Antibody variants against a Pseudomonas bacterial Ig domain-containing protein

Target, a bacterial Ig domain-containing protein from Pseudomonas (possibly a single domain of it): MTKENEPTQALPPQIQAPAANTTVPSPVTISGLVPLEGATVTVEDSTGKLGVAVAIGHNWSLTVVMTPGAHHISAYVSFPVVSGSTERKFVVK

Starting antibody Fv, with VH and VL each numbered sequentially: VH: EVQLVESGGGLVQPGGSLRLSCAASGFTFSYYAMNWVRQAPGKGLEWVSYIRPDGSPTYYADSVKGRFTISRDNAKNSLYLQMNSLRAEDTAVYYCAREGVVVIDTQAGNAFDYWGQGTLVTVSS VL: DIVMTQSPLSLPVTPGEPASISCRSSQSLLQQNGANVLDWYLQKPGQSPQLLIYLASNRASGVPDRFSGSGSGTDFTLKISRVEAEDVGVYYCMQSWGKTTFGQGTRLEIK

Co-folded model of the target and the binder:
Amino acid sequence: MTKENEPTQALPPQIQAPAANTTVPSPVTISGLVPLEGATVTVEDSTGKLGVAVAIGHNWSLTVVMTPGAHHISAYVSFPVVSGSTERKFVVK
Amino acid sequence: EVQLVESGGGLVQPGGSLRLSCAASGFTFSYYAMNWVRQAPGKGLEWVSYIRPDGSPTYYADSVKGRFTISRDNAKNSLYLQMNSLRAEDTAVYYCAREGVVVIDTQAGNAFDYWGQGTLVTVSS
Amino acid sequence: DIVMTQSPLSLPVTPGEPASISCRSSQSLLQQNGANVLDWYLQKPGQSPQLLIYLASNRASGVPDRFSGSGSGTDFTLKISRVEAEDVGVYYCMQSWGKTTFGQGTRLEIK
Repeated sequence: MTKENEPTQALPPQIQAPAANTTVPSPVTISGLVPLEGATVTVEDSTGKLGVAVAIGHNWSLTVVMTPGAHHISAYVSFPVVSGSTERKFVVK
Repeated sequence: EVQLVESGGGLVQPGGSLRLSCAASGFTFSYYAMNWVRQAPGKGLEWVSYIRPDGSPTYYADSVKGRFTISRDNAKNSLYLQMNSLRAEDTAVYYCAREGVVVIDTQAGNAFDYWGQGTLVTVSS
Repeated sequence: DIVMTQSPLSLPVTPGEPASISCRSSQSLLQQNGANVLDWYLQKPGQSPQLLIYLASNRASGVPDRFSGSGSGTDFTLKISRVEAEDVGVYYCMQSWGKTTFGQGTRLEIK
């Protein structure tokens, strides 16, 4: 359930969608890649946690209902190791 | 053995300040988001604040926003809550809680899997 | 904020009988991948809260199988198939989307 590995600097996830500074409809699919197969990615914004995705292979995806307007999200690998974050800005119509 | 030990509670007058600490051991502290949760005497649980594993971002309940500041020092395995402008309604036992990732197959979420024993803050004239 | 509403708030139970606690959220807790992100905690008298159920229906380590969780979306239930004296305490549901919120608590007592 939880992990006890030594802390290491894991590589952050890549965010592939939504593309930076584009306009997308809700629900928003936030997706990308992780270097470590099967890792979890936690996604947050200014309101708090949006969700946790389990990667299938290197691919992760999270679909979130979001309000219209500008959004600034961050994503980080949260299990089995912890990474720095990757950020993405986009607009929801 | 995962352990979380809160300290720094006490009696303080309205308008005063206190700094709570939570000492963590038995796990890799920097891997976990942390939360403060409080419980007024005879009342239910109220979430107070959250901090990401790397220390940012932070989030606060509306009732404490602008008065309380959560922080952490990962080198010291310590979580903190700076409480300013204290009010009588802040009287409570304050718990630190570890937020773990929980996974079942391809579903994941977060849960508060370990809690400290709490430290009592009493705000009274 | 998501409001979590528990019922009943007080639950006297005869030992050996079942108990059922309801939790309703003001917004759906169901993720697109089918996960219901809803947890249950027990606070025994004089103790800190402890995790019982995560992701609506999964028992935490060391939790007896007489505890079970069910539900989806906005309506969730915690059941104890046969209440034992050690089950006395206050039960809380919790969600952690955005800002974390708890239900009001259900006090389970032996009558």

None of these antibodies was made or assayed, so all structures and binding effects are predictions.

1. VH R98→T was predicted to destabilize the complex severely, and the starting design remained the baseline. This arginine, at the base of CDR-H3, had only grazed target T2, yet with threonine the antibody could not be placed reliably on the target. So faint a contact does not explain the loss; the arginine may instead have supported the loop's shape.

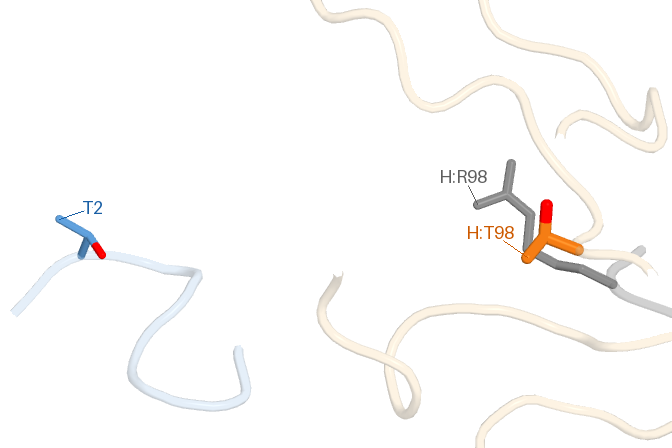
VH R98→T beside target T2, with the old side chain in gray, the new one in orange and the target in blue. Each close-up shows one of several predicted models, with close polar atoms joined by dashes; the discussion ignores those that don't recur across predictions.

2. VH P57→A was computed to be strongly favorable and became the baseline. Both residues merely brushed target E44 from CDR-H2, but nearby VH Y59 gained a hydrogen bond to that glutamate. Proline restricts the backbone, so its removal plausibly let the loop position the tyrosine better.

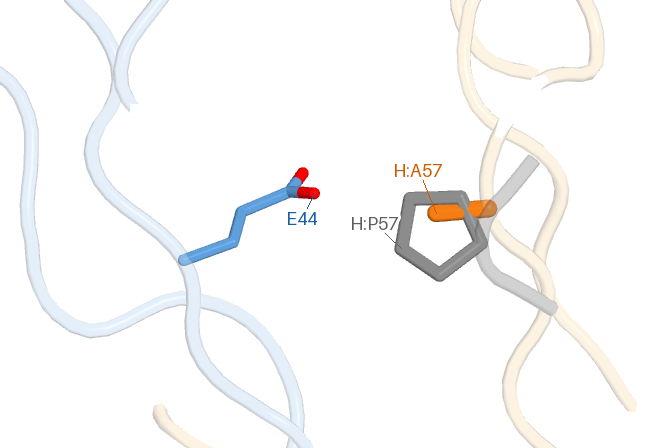
VH P57→A with target E44.

3. VH D105→G was predicted to stabilize the complex and was carried forward too. This CDR-H3 position made only marginal contact with target V54 before and after, while VH Y59 gained packing against target T47. Glycine may have helped by removing a charge near a nonpolar side chain, or by letting the loop bend more easily.

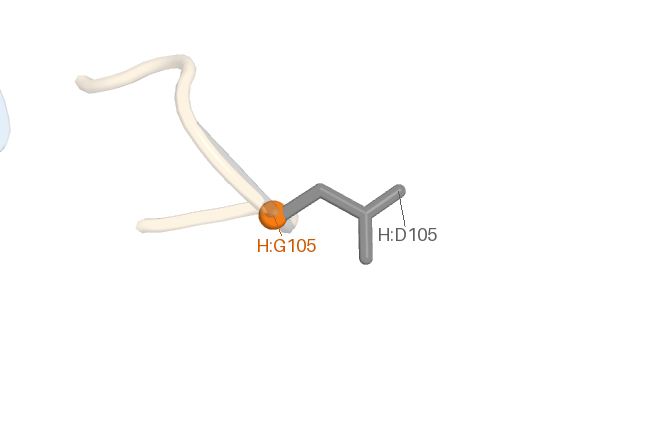
The site of VH D105→G.

4. VH G105→F was computed to be unfavorable, so glycine stayed. Despite its size, phenylalanine still hardly reached target V54, and new packing between VH T106 and target I56 did not rescue the variant. Since glycine outranked both a charged and a hydrophobic residue, small size or backbone freedom probably mattered here.

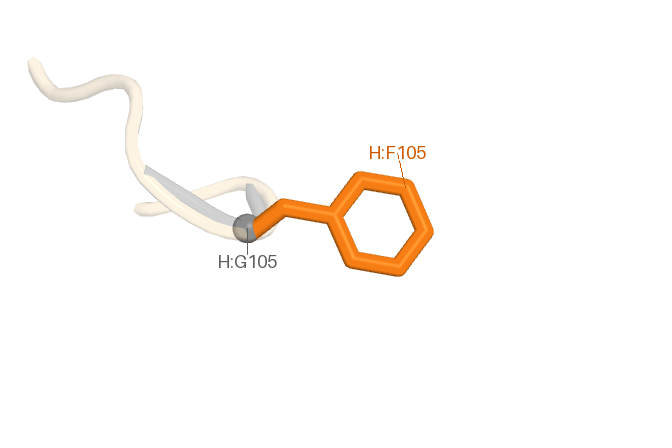
The site of VH G105→F.

5. VH A108→Y was predicted to destabilize the complex greatly and was dropped. The CDR-H3 alanine had rested against V52 on a target strand, whereas tyrosine gave no dependable binding arrangement. A space suited to a methyl group probably could not hold a phenol ring.

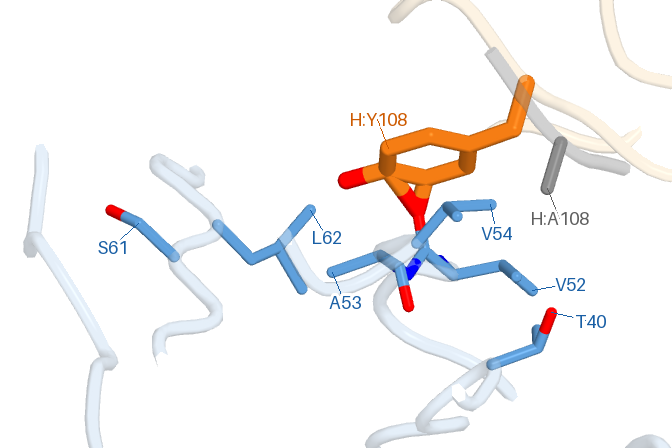
VH A108→Y among target T40, V52, A53, V54, S61 and L62.

6. VH A108→F was also computed to be highly unfavorable, leaving alanine in the baseline. The alanine's packing on target V52 again gave way to an uncertain model of the complex. Phenylalanine lacks tyrosine's hydroxyl, which suggests that the ring's bulk was the shared problem.

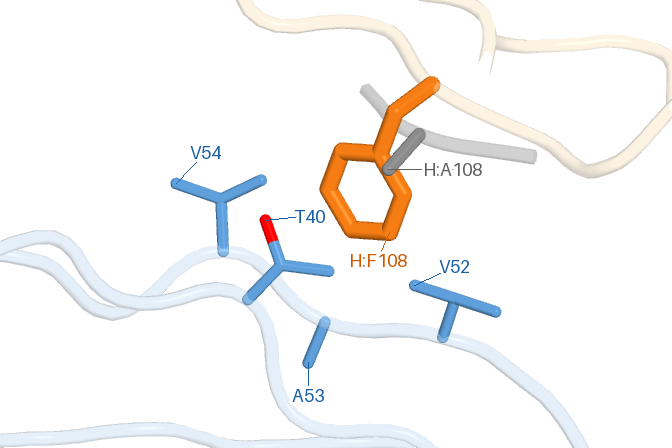
VH A108→F with target T40, V52, A53 and V54.

7. VH Y59→S was predicted to destabilize the complex and was not kept. The CDR-H2 tyrosine had hydrogen-bonded to target E44 and the backbone of D45 while lying against E44, S46, T47 and G48. Serine held no lasting contact. It retains a hydroxyl, but presumably lacked the reach and broad surface to cover this target loop.

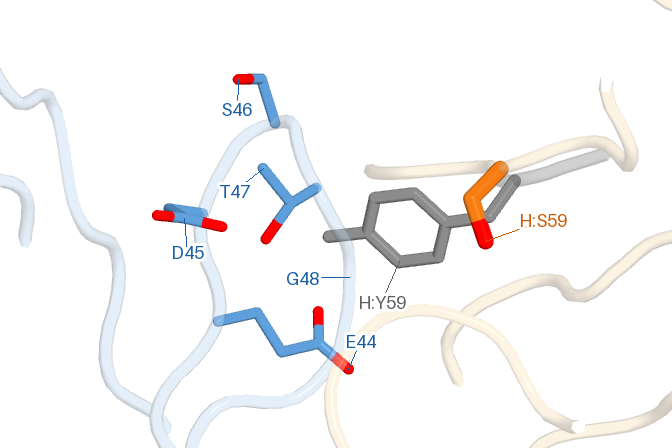
VH Y59→S alongside target E44 through G48.

8. VH N110→F was computed to be roughly neutral, and the baseline stood. In CDR-H3, asparagine had packed against target K49; phenylalanine kept that contact and also reached target T42 and V52. Meanwhile VH Y59 lost its packing on target T47. The wider contact at the edited site brought no net predicted benefit.

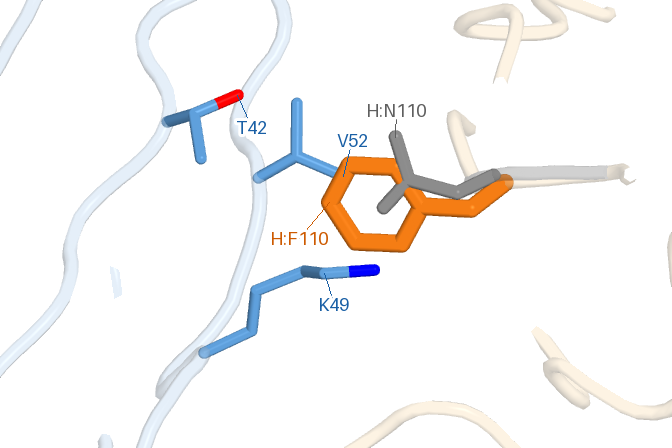
VH N110→F with target T42, K49 and V52.

9. VL K99→S left the predicted stability about the same and was not adopted. Lysine and serine alike only skimmed target T47 from CDR-L3. Neither the long side chain nor its positive charge appeared to contribute much.

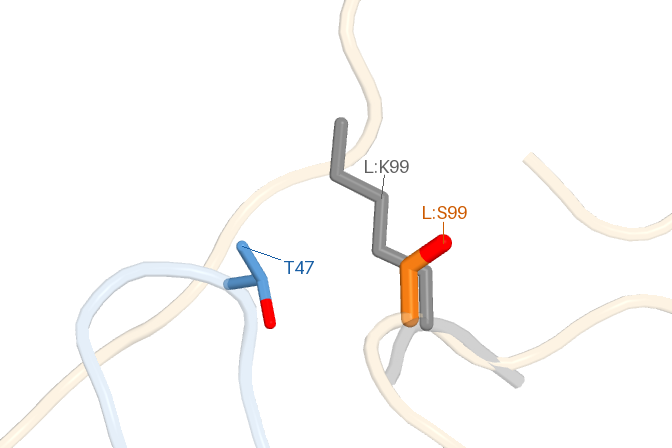
VL K99→S next to target T47.

10. VH Y50→S was computed to make little difference, so tyrosine remained. This CDR-H2 residue had packed against target E44 and hydrogen-bonded to target E44 and Y76, whereas serine made no persistent contact. The contacts do not explain why that loss was tolerated. In general, a hydrogen bond can be worth little if water readily replaces it.

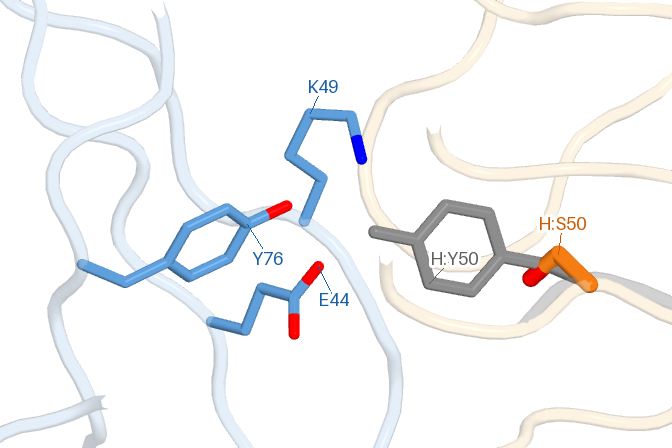
VH Y50→S with target E44, K49 and Y76.

11. VH R52→K was predicted to destabilize the complex sharply and was discarded. The CDR-H2 arginine had formed a salt bridge with target E44, hydrogen-bonded to S74 and packed against Y76. Lysine touched target E44 and Y76 and hydrogen-bonded to S74 and S85, but made no salt bridge. Nearby, VH Y50 lost its bond to target Y76 while gaining packing on target K49, and VH P53 lost contact with target V82. Positive charge alone was evidently insufficient; arginine's flat guanidinium group probably supplied the geometry needed to pair with the glutamate.

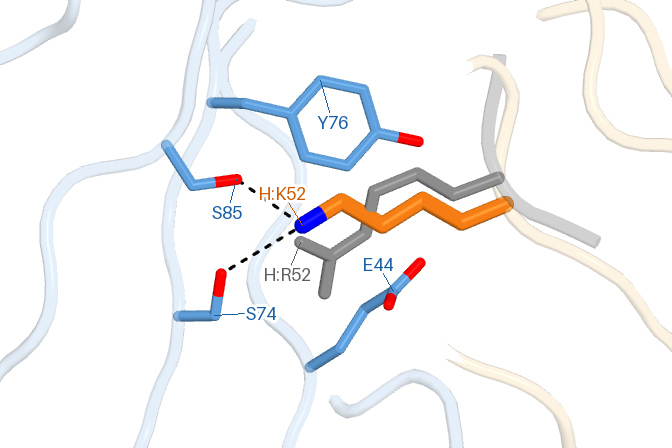
VH R52→K among target E44, S74, Y76 and S85.

12. VH A33→I was computed to be favorable and joined the baseline. Alanine in CDR-H1 had made no consistent target contact, but isoleucine reached target K49. VH Y50 also exchanged its hydrogen bond to target Y76 for one to the K49 backbone, and gained packing on target G48. Lysine's hydrocarbon stem suits a nonpolar partner, so isoleucine may have filled unused space beside it.

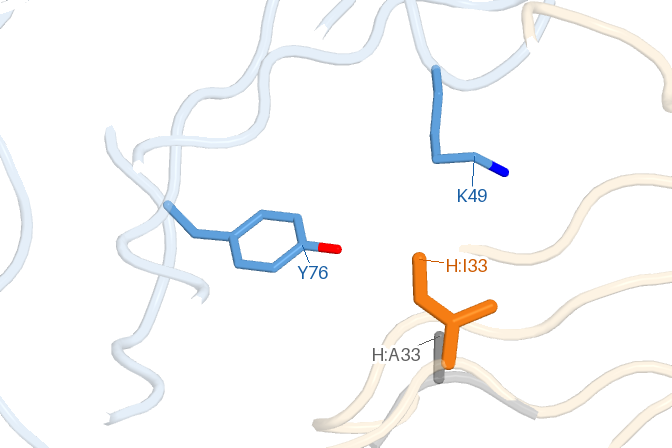
VH A33→I with target K49 and Y76.

13. VH A108→R was computed to be very unfavorable, and alanine was retained. Arginine lay against target T40, V54 and F79 instead of V52. Although VL K99 gained packing on target T47, VH V101 lost its contacts with target T40 and S78, and VH Y59 lost its bond to the target D45 backbone. As with the aromatic edits here, excess bulk was the likely cause, this time apparently displacing other interface residues.

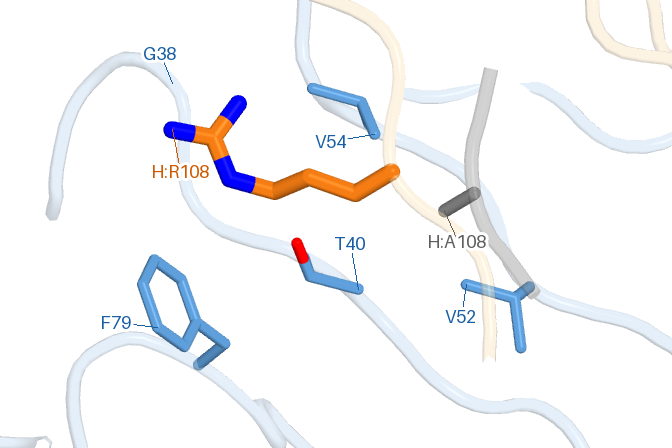
VH A108→R amid target G38, T40, V52, V54 and F79.

14. VL S96→D was predicted neither to stabilize nor to destabilize the complex appreciably, and serine stayed. The CDR-L3 serine had hydrogen-bonded to target K49 through its own backbone; aspartate instead packed against that lysine and formed a salt bridge. The cost of stripping water from a carboxylate may have offset the attraction, especially as VH E99 already paired with the same lysine.

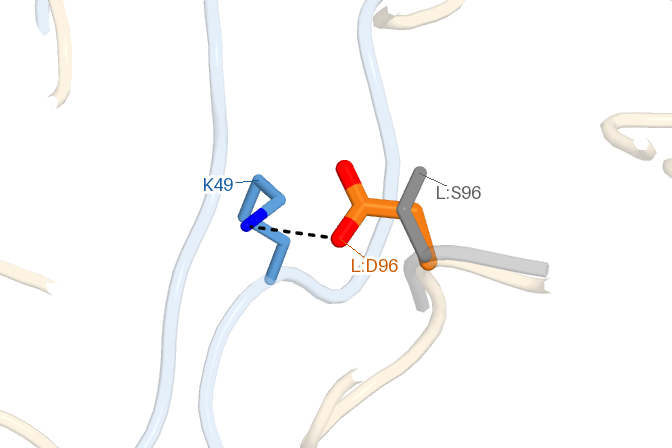
VL S96→D beside target K49.

15. VH N110→F, now on the baseline containing VH I33, was again computed to be about neutral and was left out. Phenylalanine once more added target T42 and V52 to the K49 contact, this time with no loss at VH Y59. That earlier loss was therefore unlikely to be the whole reason the ring brought no gain.

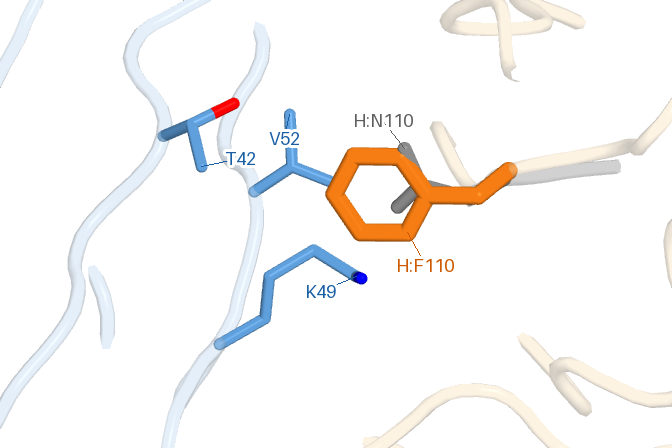
VH N110→F near target T42, K49 and V52.

16. VH S30→N had essentially no predicted effect, and the baseline was unchanged. Both small polar residues made only glancing contact with target V82, consistent with a CDR-H1 position at the rim of the interface.

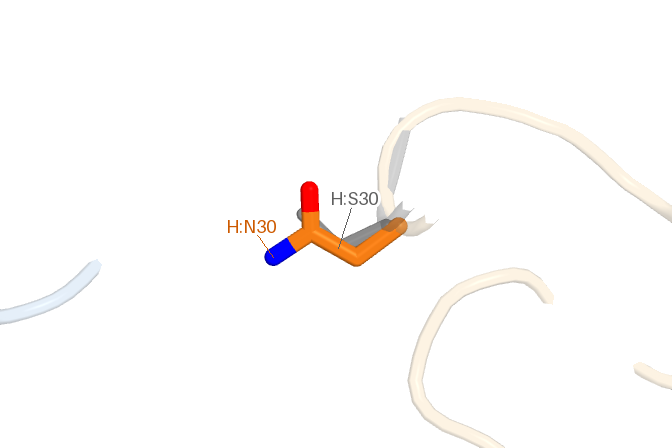
The site of VH S30→N.

17. VH Y50→V was predicted to destabilize the complex severely and was rejected. Tyrosine had hydrogen-bonded to target E44 and the K49 backbone and packed against G48; with valine, no trustworthy placement emerged. Losing tyrosine cannot be the full explanation, because serine had been tolerated. Valine's branched, nonpolar side chain may have fitted poorly, or tyrosine may have mattered more once VH I33 was present. These variants did not separate the two possibilities.

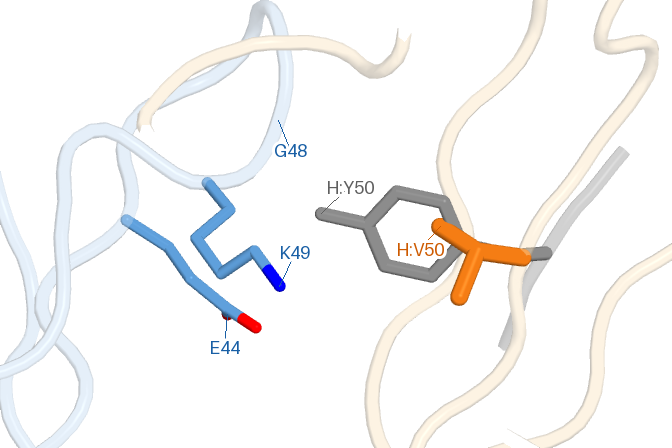
VH Y50→V with target E44, G48 and K49.

The best design overall carried VH P57→A + VH D105→G + VH A33→I. It was computed to be far more favorable than the start, and its interface was modelled with confidence.

Final sequence: VH: EVQLVESGGGLVQPGGSLRLSCAASGFTFSYYIMNWVRQAPGKGLEWVSYIRPDGSATYYADSVKGRFTISRDNAKNSLYLQMNSLRAEDTAVYYCAREGVVVIGTQAGNAFDYWGQGTLVTVSS VL: DIVMTQSPLSLPVTPGEPASISCRSSQSLLQQNGANVLDWYLQKPGQSPQLLIYLASNRASGVPDRFSGSGSGTDFTLKISRVEAEDVGVYYCMQSWGKTTFGQGTRLEIK

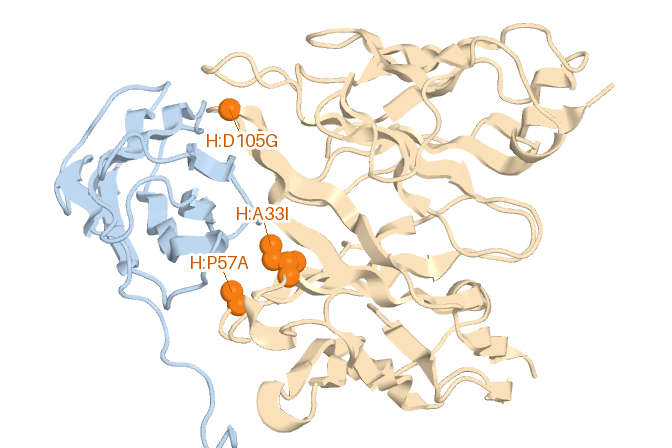
The whole final complex, with the target in pale blue, the antibody in pale orange and the side chains that differ from the start as orange spheres.

The predictions favored a binder organized around target E44 and K49 and the loop between them. On the E44 side, they preferred arginine at VH 52 for its salt bridge and tyrosine at VH 59 for its hydrogen bonds and broad packing. Around K49, they favored hydrophobic isoleucine at VH 33, alongside the charge of VH E99, packing from VH N110 and VL W97, and backbone hydrogen bonds from VL S96 and VL G98. VH Y50 linked the two sides. Further out, VH Y31, P53 and V101 offered aromatic or nonpolar surfaces and VL Q32 a hydrogen bond, although these were never varied.

The predictions also favored small residues at VH 57 (alanine), VH 105 (glycine) and VH 108 (alanine). They argued against bulk at VH 108, phenylalanine at VH 105, lysine at VH 52, serine at VH 59, valine at VH 50 and threonine in place of VH R98, even though that arginine scarcely met the target. An extra ring at VH 110 or salt bridge from VL 96 brought no predicted advantage.